The target was the carrier domain of the hybrid PKS-NRPS synthetase gkaA from Penicillium citrinum.

Target sequence (residues cited without a prefix): FSLTPTEDKLARVWDSILPLQSQGLHTLTSASDFFQVGGNSMLLIDLRNAVRREFDIDIPLLRLFEHSSISAMASLITPAS

Starting antibody Fv (heavy chain H: and light chain L:, each numbered sequentially): VH: QVQLLESGAELARPGASVKLSCKASGYTIKYSDMQWVRQRPGQGLEWIGAIFPVIGFARYSQKFKGKATLTADTSSSTASMQLSSLASEDSAVYYCARFNYRDDYWGQGTSVTVSS VL: DIQMTQSPSSLSASLGGKVTITCKANQDLYYNVAWYQHKPGKGPRLLIYYASRLESGISSRFSGSGSGRDYSFSISNLEPEDAATYYCLQNPNILKTFGGGTKLEIK

Predicted complex (target, then binder):
């Protein structure tokens, strides 16, 4: 129900990139998908750069593409196991 | 400004393959998804798939896996769709398009007619 | 693949009236729904994006609403040029799905 610390920080990174501030986008959940909330290929490049800047990790575009939900993408940054 | 110019009409026999092209101008295709949609006579719009040139991936609706193959040539800003094993139900107008949120541009459509 | 059920498949309405069409998905869309107008001999035209936002240059007679899996599109004060087929499009990421379409006739 609530976001983990990594997911919460990642959601704030998404908000800084996504063009949609006025509707329910402020309620990103662990199930939210980057491409479902207004993301696209150009913004995925920006996201990779922001993740590198904010988390000090460089995740290849392919992995971000394949792990495009908040929870899945956060596990690339801070693996549970 | 973005413009999408599709290749000309195709007439094919059952079992053949055709390759449709879509040339983009006013924007480099390298950083842009290119999507394909068809409309059969008297039918609604059907999404076929999209290609992601930056990472070289394509994704297809389940119906078109094995039927459509999407490629892109970033040096010529051209996306292509090959339709294989053509049947009469593949007769349609095929559009290339960009569906990136509000970034919404359509080609003029390419007619494919499959007849014996 | 996400499935979209659009209803009705056709409808007829009078000038100056109002119509509403709906789309229901088999999963939550988080407002990632667009509405298109398609007329014979022309390319599809984006009217509404992100469920409720009016595209630039589109009349405020067009509106959209909804949440979760259930989304609606309305045209008020119908004009003759509104005769067209209307589609919802689920547009989350790579995989997209059109609704079956609604053919609107103005009588």
């Amino acid at each position: 129900f609530s976001l983990t610390p990594t997911e919460d920080k990642l959601a704030r990174v998404w908000d800084s990139i996504l063009p949609l501030q006025s509707q329910g986008l402020h309620t990103l959940t662990s199930a939210s998908d980057f491409f479902q909330v207004g993301g696209n290929s150009m913004l995925l490049i920006d996201l990779r750069n922001a993740v590198r800047r904010e988390f000090d990790i460089d995740i290849p575009l392919l992995r971000l593409f394949e792990h495009s939900s908040i929870s899945a993408m956060a596990s690339l940054i801070t693996p549970a196991s | 400004q973005v413009q999408l110019l599709e290749s000309g009409a195709e007439l094919a026999r059952p079992g053949a393959s055709v390759k449709l092209s879509c040339k983009a101008s006013g924007y480099t295709i390298k950083y842009s998804d290119m999507q394909w949609v068809r409309q059969r006579p008297g039918q609604g719009l059907e999404w076929i798939g999209a290609i992601f040139p930056v990472i070289g991936f394509a994704r297809y609706s389940q119906k078109f896996k094995g039927k459509a193959t999407l490629t892109a040539d970033t040096s010529s800003s051209t996306a292509s769709m090959q339709l294989s094993s053509l049947a009469s139900e593949d007769s349609a107008v095929y559009y290339c398009a960009r569906f990136n949120y509000r970034d919404d541009y359509w080609g003029q459509g390419t007619s494919v007619t499959v007849s014996s | 693949d996400i499935q979209m059920t659009q209803s009705p498949s056709s409808l007829s309405a009078s000038l100056g009236g109002k119509v509403t069409i709906t789309c229901k998905a088999n999963q939550d869309l988080y407002y990632n729904v667009a509405w298109y107008q398609h007329k014979p001999g022309k390319g599809p035209r984006l009217l509404i994006y992100y469920a409720s936002r009016l595209e630039s240059g589109i009349s405020s007679r067009f509106s959209g609403s909804g949440s979760g899996r259930d989304y609606s599109f309305s045209i008020s004060n119908l004009e003759p040029e509104d005769a067209a087929t209307y589609y919802c499009l689920q547009n989350p990421n790579i995989l997209k799905t059109f609704g079956g379409g609604t053919k609107l006739e103005i009588k």

Every structure and every effect on binding described here was computed, not measured.

The first mutant, H:D33S + H:I55W + H:R59V, came out behind the starting design in the prediction. It removed a charge from each of CDR-H1 and CDR-H2 and put a bulky indole in the latter. Neither design had a reliable placement on the target, so contacts could not explain the difference. The starting design remained the parent.

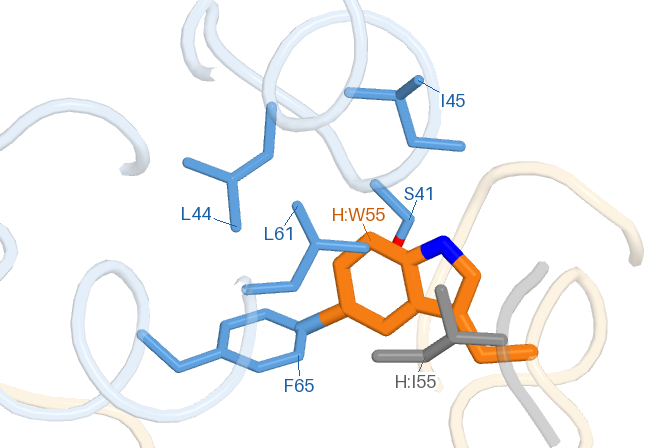
H:I55W near target S41, I45, L61 and F65, with the old binder laid onto the new pose, the old side chain in gray, the new one in orange and target residues in blue. Here and below, any dashes link polar atoms that lie close in one sampled model; the discussion ignores those that don't recur across predictions.

Predicted affinity fell with H:D33E + H:N100P + L:S52T. These edits lengthened an acidic side chain in CDR-H1, replaced a CDR-H3 amide with rigid proline and added a methyl group in CDR-L2. The binding mode was still uncertain, leaving the cause unknown.

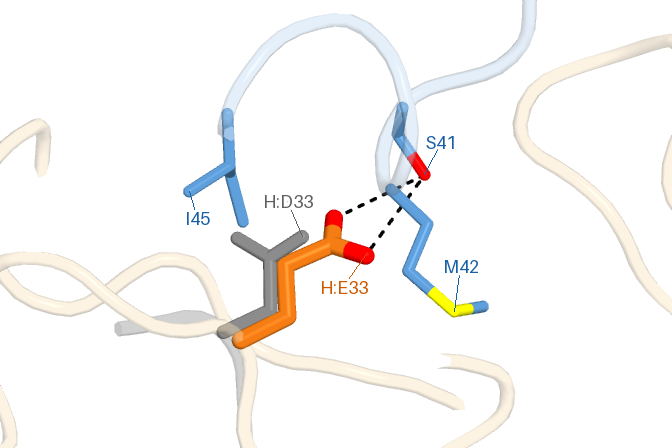
H:D33E beside target S41, M42 and I45, with the old binder laid onto the new pose.

H:I55L + L:R53N + L:N93D was predicted to bind worse than the parent. The heavy-chain edit only moved a branch point, while the other two made the light chain more negative. Without a trustworthy pose, neither shape nor charge could be tied to the result.

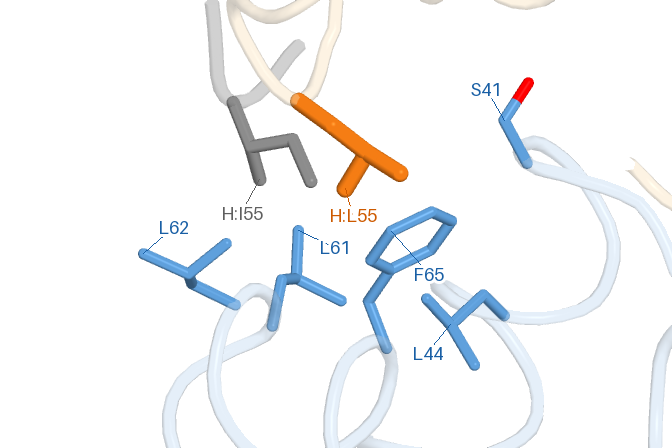
H:I55L among target S41, L44, L61, L62 and F65.

With H:F57I + L:N93G, the modelled interface improved greatly, and a credible pose emerged where the parent had none. In CDR-H2, H:I57 rested against L62 and F65, hydrophobic residues on a target helix that suit a branched aliphatic side chain. In CDR-L3, L:G93 formed a main-chain hydrogen bond with the backbone of F35. Glycine, being flexible and lacking a side chain, may have let the loop approach closely, although the two edits could not be credited separately. This mutant became the parent.

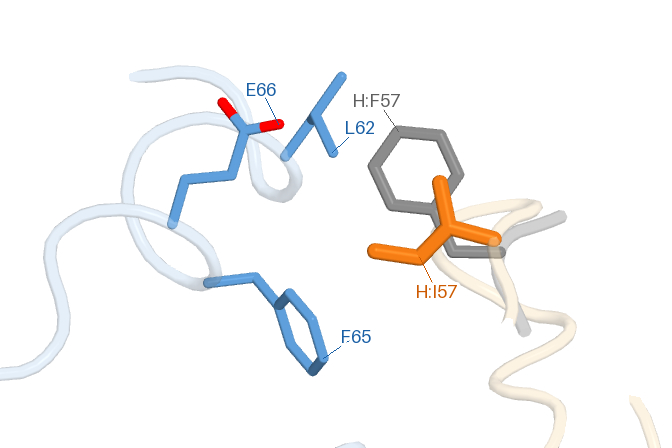
H:F57I next to target L62, F65 and E66.

H:F52W + H:I57L + L:Y50S came out far behind in the prediction. In the parent, H:F52 lay against F65, H:I57 touched L62 and F65, and L:Y50 packed against L25 and H26 while hydrogen bonding to H26 and the L25 backbone. The mutant had no dependable pose. Serine keeps a hydroxyl but lacks tyrosine's ring and reach, and tryptophan may have fitted poorly beside F65.

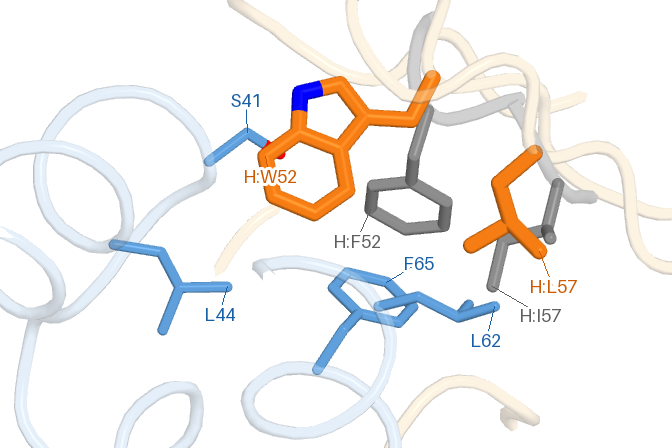
H:F52W and H:I57L with target S41, L44, L62 and F65.

For H:F52W + H:I57M + L:G93L, predicted affinity fell sharply. Two CDR-H2 residues touching F65 changed shape, the glycine bonded to F35 gave way to leucine, and the complex could no longer be modelled with confidence. H:F52W was shared with the previous mutant, which made it a suspect without isolating it.

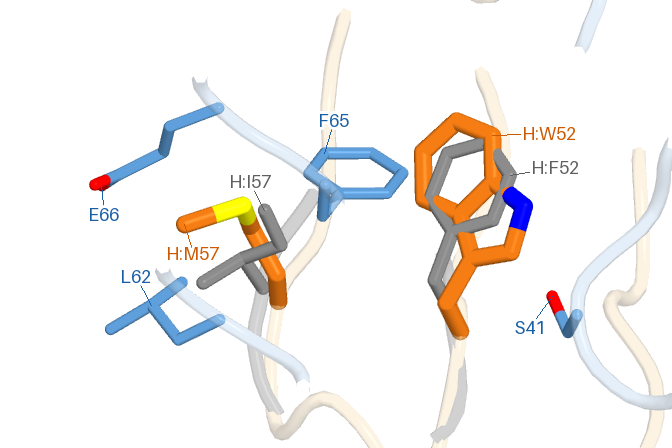
H:F52W and H:I57M with target S41, L62, F65 and E66.

H:Y31N + H:I57Y came out about level with the parent in the prediction. In CDR-H1, H:Y31 had covered the hydrophobic M42 and I45, whereas the smaller, polar H:N31 met N40. H:Y57 kept isoleucine's partners, L62 and F65. As the pose shifted, H:D33 gained hydrogen bonds to S41 and the H:K30 backbone bonded to N40, but L:N32, L:Y50 and L:G93 lost their bonds to the backbones of Q36, L25 and F35, respectively. Gains on one chain seemed to offset losses on the other, and the parent was kept.

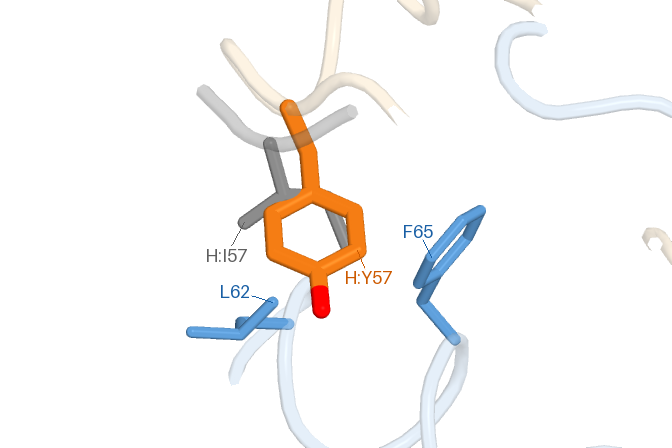
H:I57Y beside target L62 and F65.

The modelled interface deteriorated severely with H:I57F + L:Y50F, which left no convincing pose. The first edit restored the starting phenylalanine at the position facing L62 and F65. The second kept the CDR-L2 ring but removed its hydroxyl, the likely source of the hydrogen bonds to L25 and H26. Either could have mattered, but simple crowding at H:57 seemed unlikely because tyrosine had just fitted there.

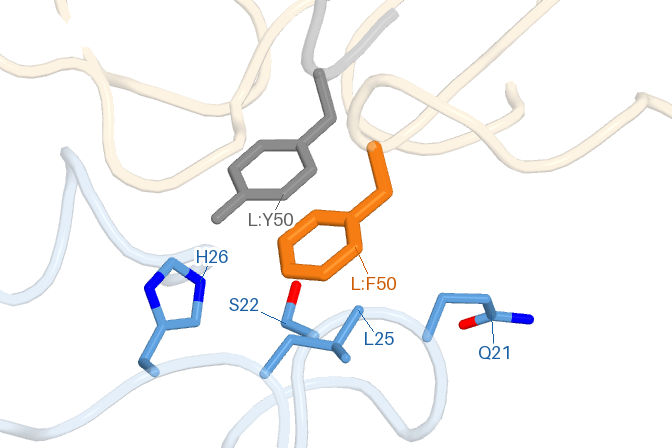
L:Y50F near target Q21, S22, L25 and H26.

H:I57Y + L:Y30L + L:I94T was predicted to bind better and became the parent. H:Y57 again lay on L62 and F65, offering them a broad aromatic face. In CDR-L1, L:Y30 had only grazed H26, and L:L30 made no lasting contact. In CDR-L3, L:T94 preserved isoleucine's packing against F35 and F65 with a smaller side chain that was still beta-branched. Elsewhere, L:N32 exchanged its hydrogen bond to the Q36 backbone for packing on that residue. These modest differences did not clearly explain the gain.

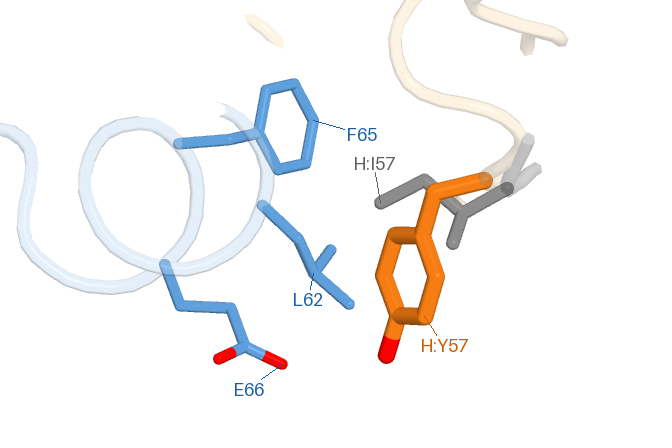
H:I57Y with target L62, F65 and E66.

H:I55L + L:P92V + L:T94R was predicted to bind much worse, and its position on the target was uncertain. All three original residues had been in contact: H:I55 with L62 and F65, L:P92 with Q36, and L:T94 with F35 and F65. A long, charged arginine was plausibly a poor match for a site lined by phenylalanines, and losing proline may also have loosened CDR-L3.

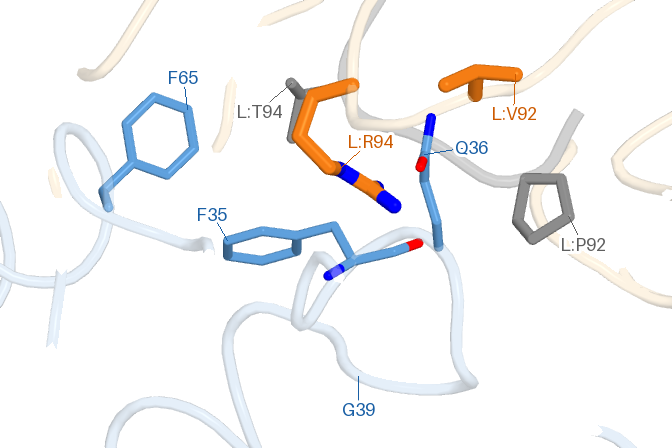
L:T94R and L:P92V near target F35, Q36, G39 and F65, with the mutant laid onto the parent's pose.

Predicted affinity fell steeply for H:K30T + L:L29I + L:G93N. Neither H:30 nor L:29 engaged the target consistently before or after. At L:93, asparagine leaned on F35 in place of glycine's backbone hydrogen bond, and in CDR-H3, H:R102 lost its bond to Q21. As the only edit in steady contact, L:G93N was the likeliest cause, suggesting that a side chain here interfered with the approach of the two backbones.

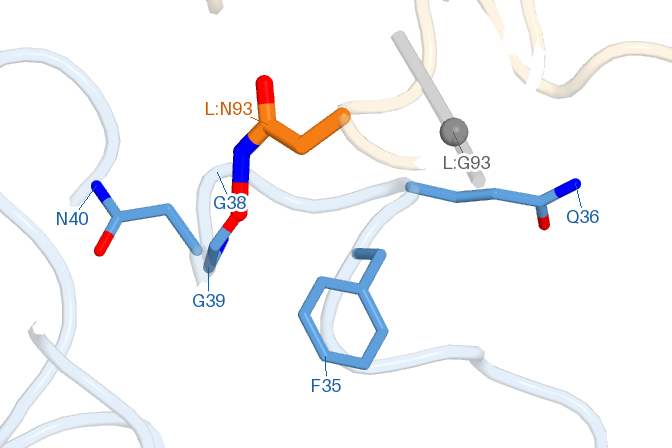
L:G93N among target F35, Q36, G38, G39 and N40.

H:F52Y + H:Y101F + L:Y50N came out far behind the parent in the prediction. H:Y52 stayed on F65, and H:F101 settled against H26, Q36 and G38, whereas H:Y101 had merely brushed Q21 and S22. The short L:N50, however, gave up tyrosine's packing on L25 and H26 for glancing contact with H26 and Q36. The binder moved, gaining hydrogen bonds from H:R59 to the F65 backbone and from the L:N91 backbone to Q36. It lost the contacts of H:Y31 with I45, H:I55 with L62 and H:R102 with Q21. The new interactions apparently did not repay the lost ones.

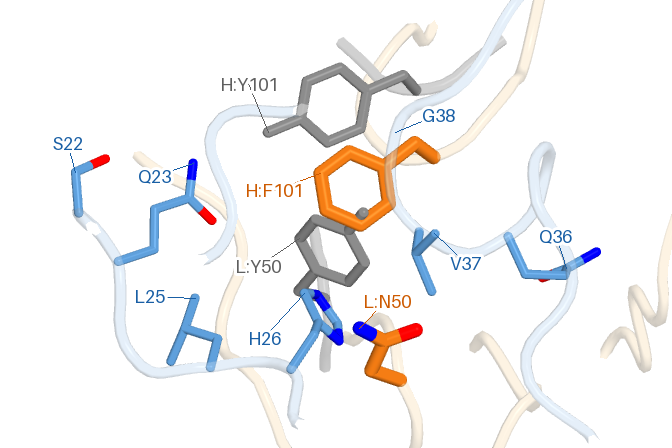
H:Y101F and L:Y50N with target Q23, L25, H26, Q36 and G38.

With H:I55N + H:Y101T + L:G93N, the modelled interface deteriorated greatly, and no reliable pose remained. H:I55N put a polar amide where isoleucine had met L62 and F65, whose side chains offer no hydrogen-bonding partner. L:G93N again replaced the glycine bonded to F35. Both seemed likelier causes than the loss of H:Y101's faint contact with Q21 and S22.

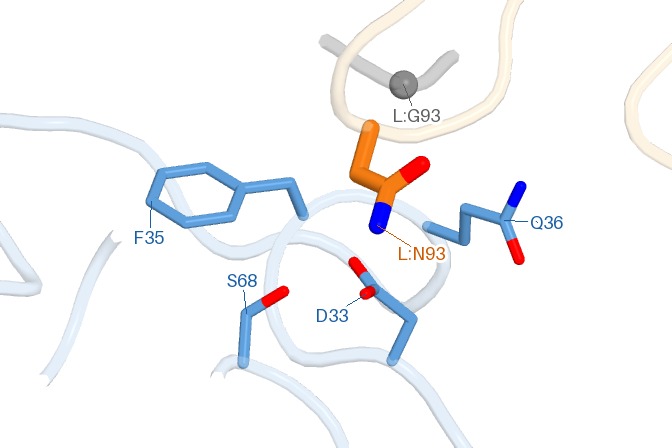
L:G93N near target D33, F35, Q36 and S68, with the mutant laid onto the parent's pose.

H:Y31K + H:Y101F was predicted to bind worse. H:K31 retained tyrosine's contact with M42 but not with I45, while H:F101 packed against Q21 and G38 instead of skimming Q21 and S22. H:D33 gained a hydrogen bond to S41, and H:R102 lost its bond to Q21. A charged, flexible lysine may have covered the hydrophobic patch less well than a ring, though its effect could not be separated from that of H:Y101F.

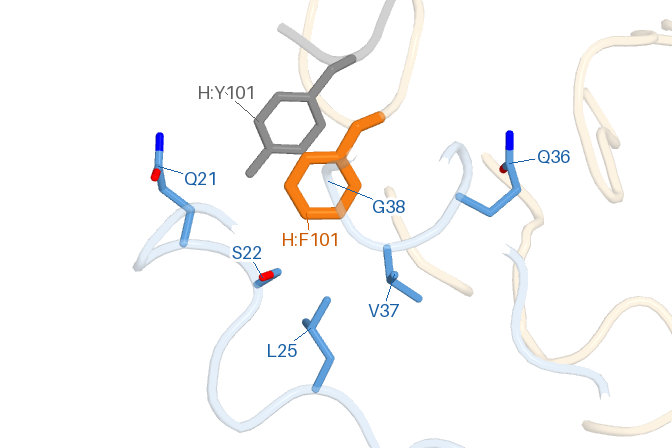
H:Y101F among target Q21, S22, L25, Q36 and G38.

H:Y57W + L:Y50S + L:G93L brought a large fall in predicted affinity and left the binding mode unresolved. It altered three contact sites together, enlarging the ring on L62 and F65, removing the ring on L25 and H26, and adding a side chain beside the F35 backbone. Both light-chain edits had already appeared in poorly performing mutants, so this said little about tryptophan itself.

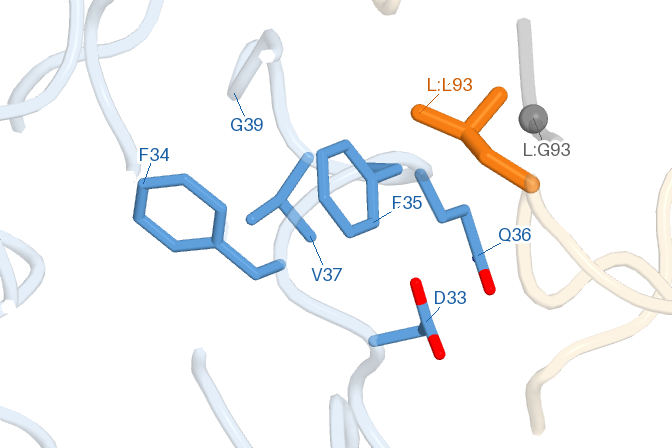
L:G93L with target D33, F34, F35, Q36 and V37.

The mutant H:F52Y + H:Y57H + L:G93F was predicted to bind far worse and could not be placed with confidence. The heavy-chain edits made the surface that had faced L62 and F65 more polar, while phenylalanine added bulk where glycine had bonded to F35. Poorer hydrophobic matching and crowding in CDR-L3 were both plausible explanations.

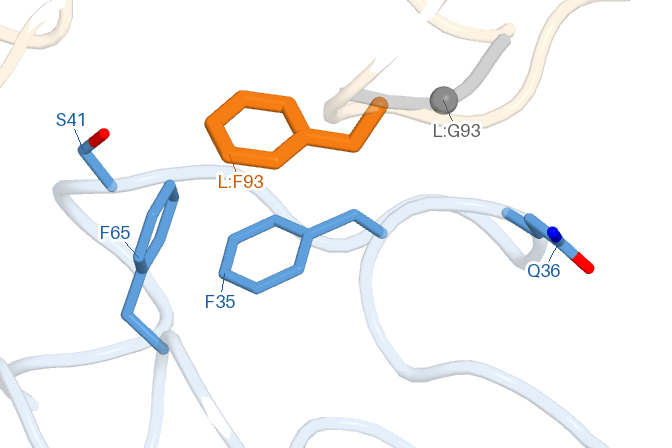
L:G93F near target F35, Q36, S41 and F65.

Predicted affinity rose with H:K30T + H:Y57I + L:N32G, and all three edits were kept. H:I57 held the same partners as tyrosine, L62 and F65, and H:T30, like the lysine before it, had no persistent contact. L:G32 gave up asparagine's packing on Q36. The pose shifted, letting H:D33 hydrogen bond to the side chain and backbone of S41 and bringing H:V54 onto M42. Meanwhile, H:Y31 left I45, L:P92 left Q36 and H:R102 lost its bond to Q21. Removing the L:32 side chain may have let the Fv settle differently, but no edit was tested alone. Bonding to S41 and losing Q21 had also occurred in rejected mutants, so neither was enough to explain the outcome.

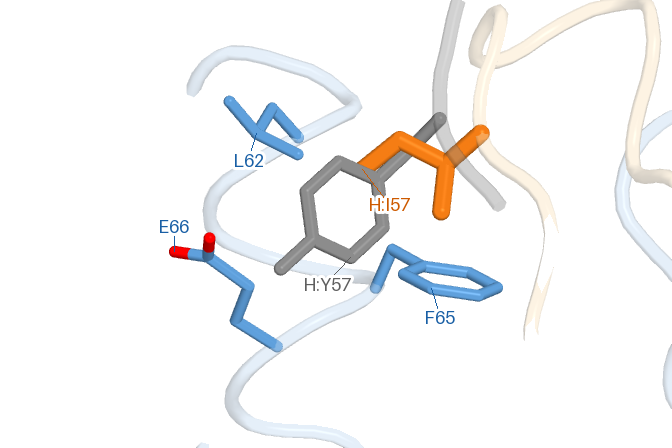
H:Y57I next to target L62, F65 and E66.

That mutant was the best design overall, far ahead of the start in the prediction, with an interface modelled at moderate confidence. Relative to the start, it carried H:K30T + H:F57I + L:Y30L + L:N32G + L:N93G + L:I94T.

Final sequence: VH: QVQLLESGAELARPGASVKLSCKASGYTITYSDMQWVRQRPGQGLEWIGAIFPVIGIARYSQKFKGKATLTADTSSSTASMQLSSLASEDSAVYYCARFNYRDDYWGQGTSVTVSS VL: DIQMTQSPSSLSASLGGKVTITCKANQDLLYGVAWYQHKPGKGPRLLIYYASRLESGISSRFSGSGSGRDYSFSISNLEPEDAATYYCLQNPGTLKTFGGGTKLEIK

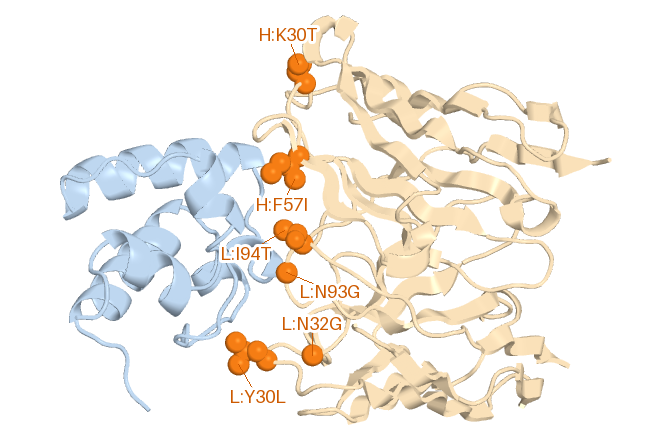
The whole final complex, with the target in pale blue, the binder in pale orange and the side chains that differ from the start as orange spheres.

Against this target, the predictions favored hydrophobic cover for the helical patch around L62 and F65. H:F52, H:I55 and H:I57 supplied it, with H:R59 also lying against F65 and the compact L:T94 spanning F35 and F65. Both isoleucine and tyrosine served at H:57. Nearby, H:Y31 covered M42, and H:V54 met M42 and I45.

Around that patch, the predictions favored hydrogen-bonding side chains: H:D33 at S41, H:N100 at the F35 and G39 backbones, H:R102 at Q23 and L:R53 at the G24 backbone. Tyrosines suited the neighboring surface, with L:Y31 on S32, Q36 and V37, H:Y101 on Q23 and G38, and L:Y50 resting on L25 while bonding to the Q36 backbone. Glycine was preferred at L:93, although its bond to F35 was not among the final model's contacts.

The changes to avoid, according to the predictions, were a side chain at L:93, a larger ring at H:52, any of the tested replacements for H:I55 or L:Y50, and charged residues at H:31 or L:94. Because edits always came in groups, each of these preferences remained an inference, best supported where it recurred in different combinations, as at L:93 and L:50.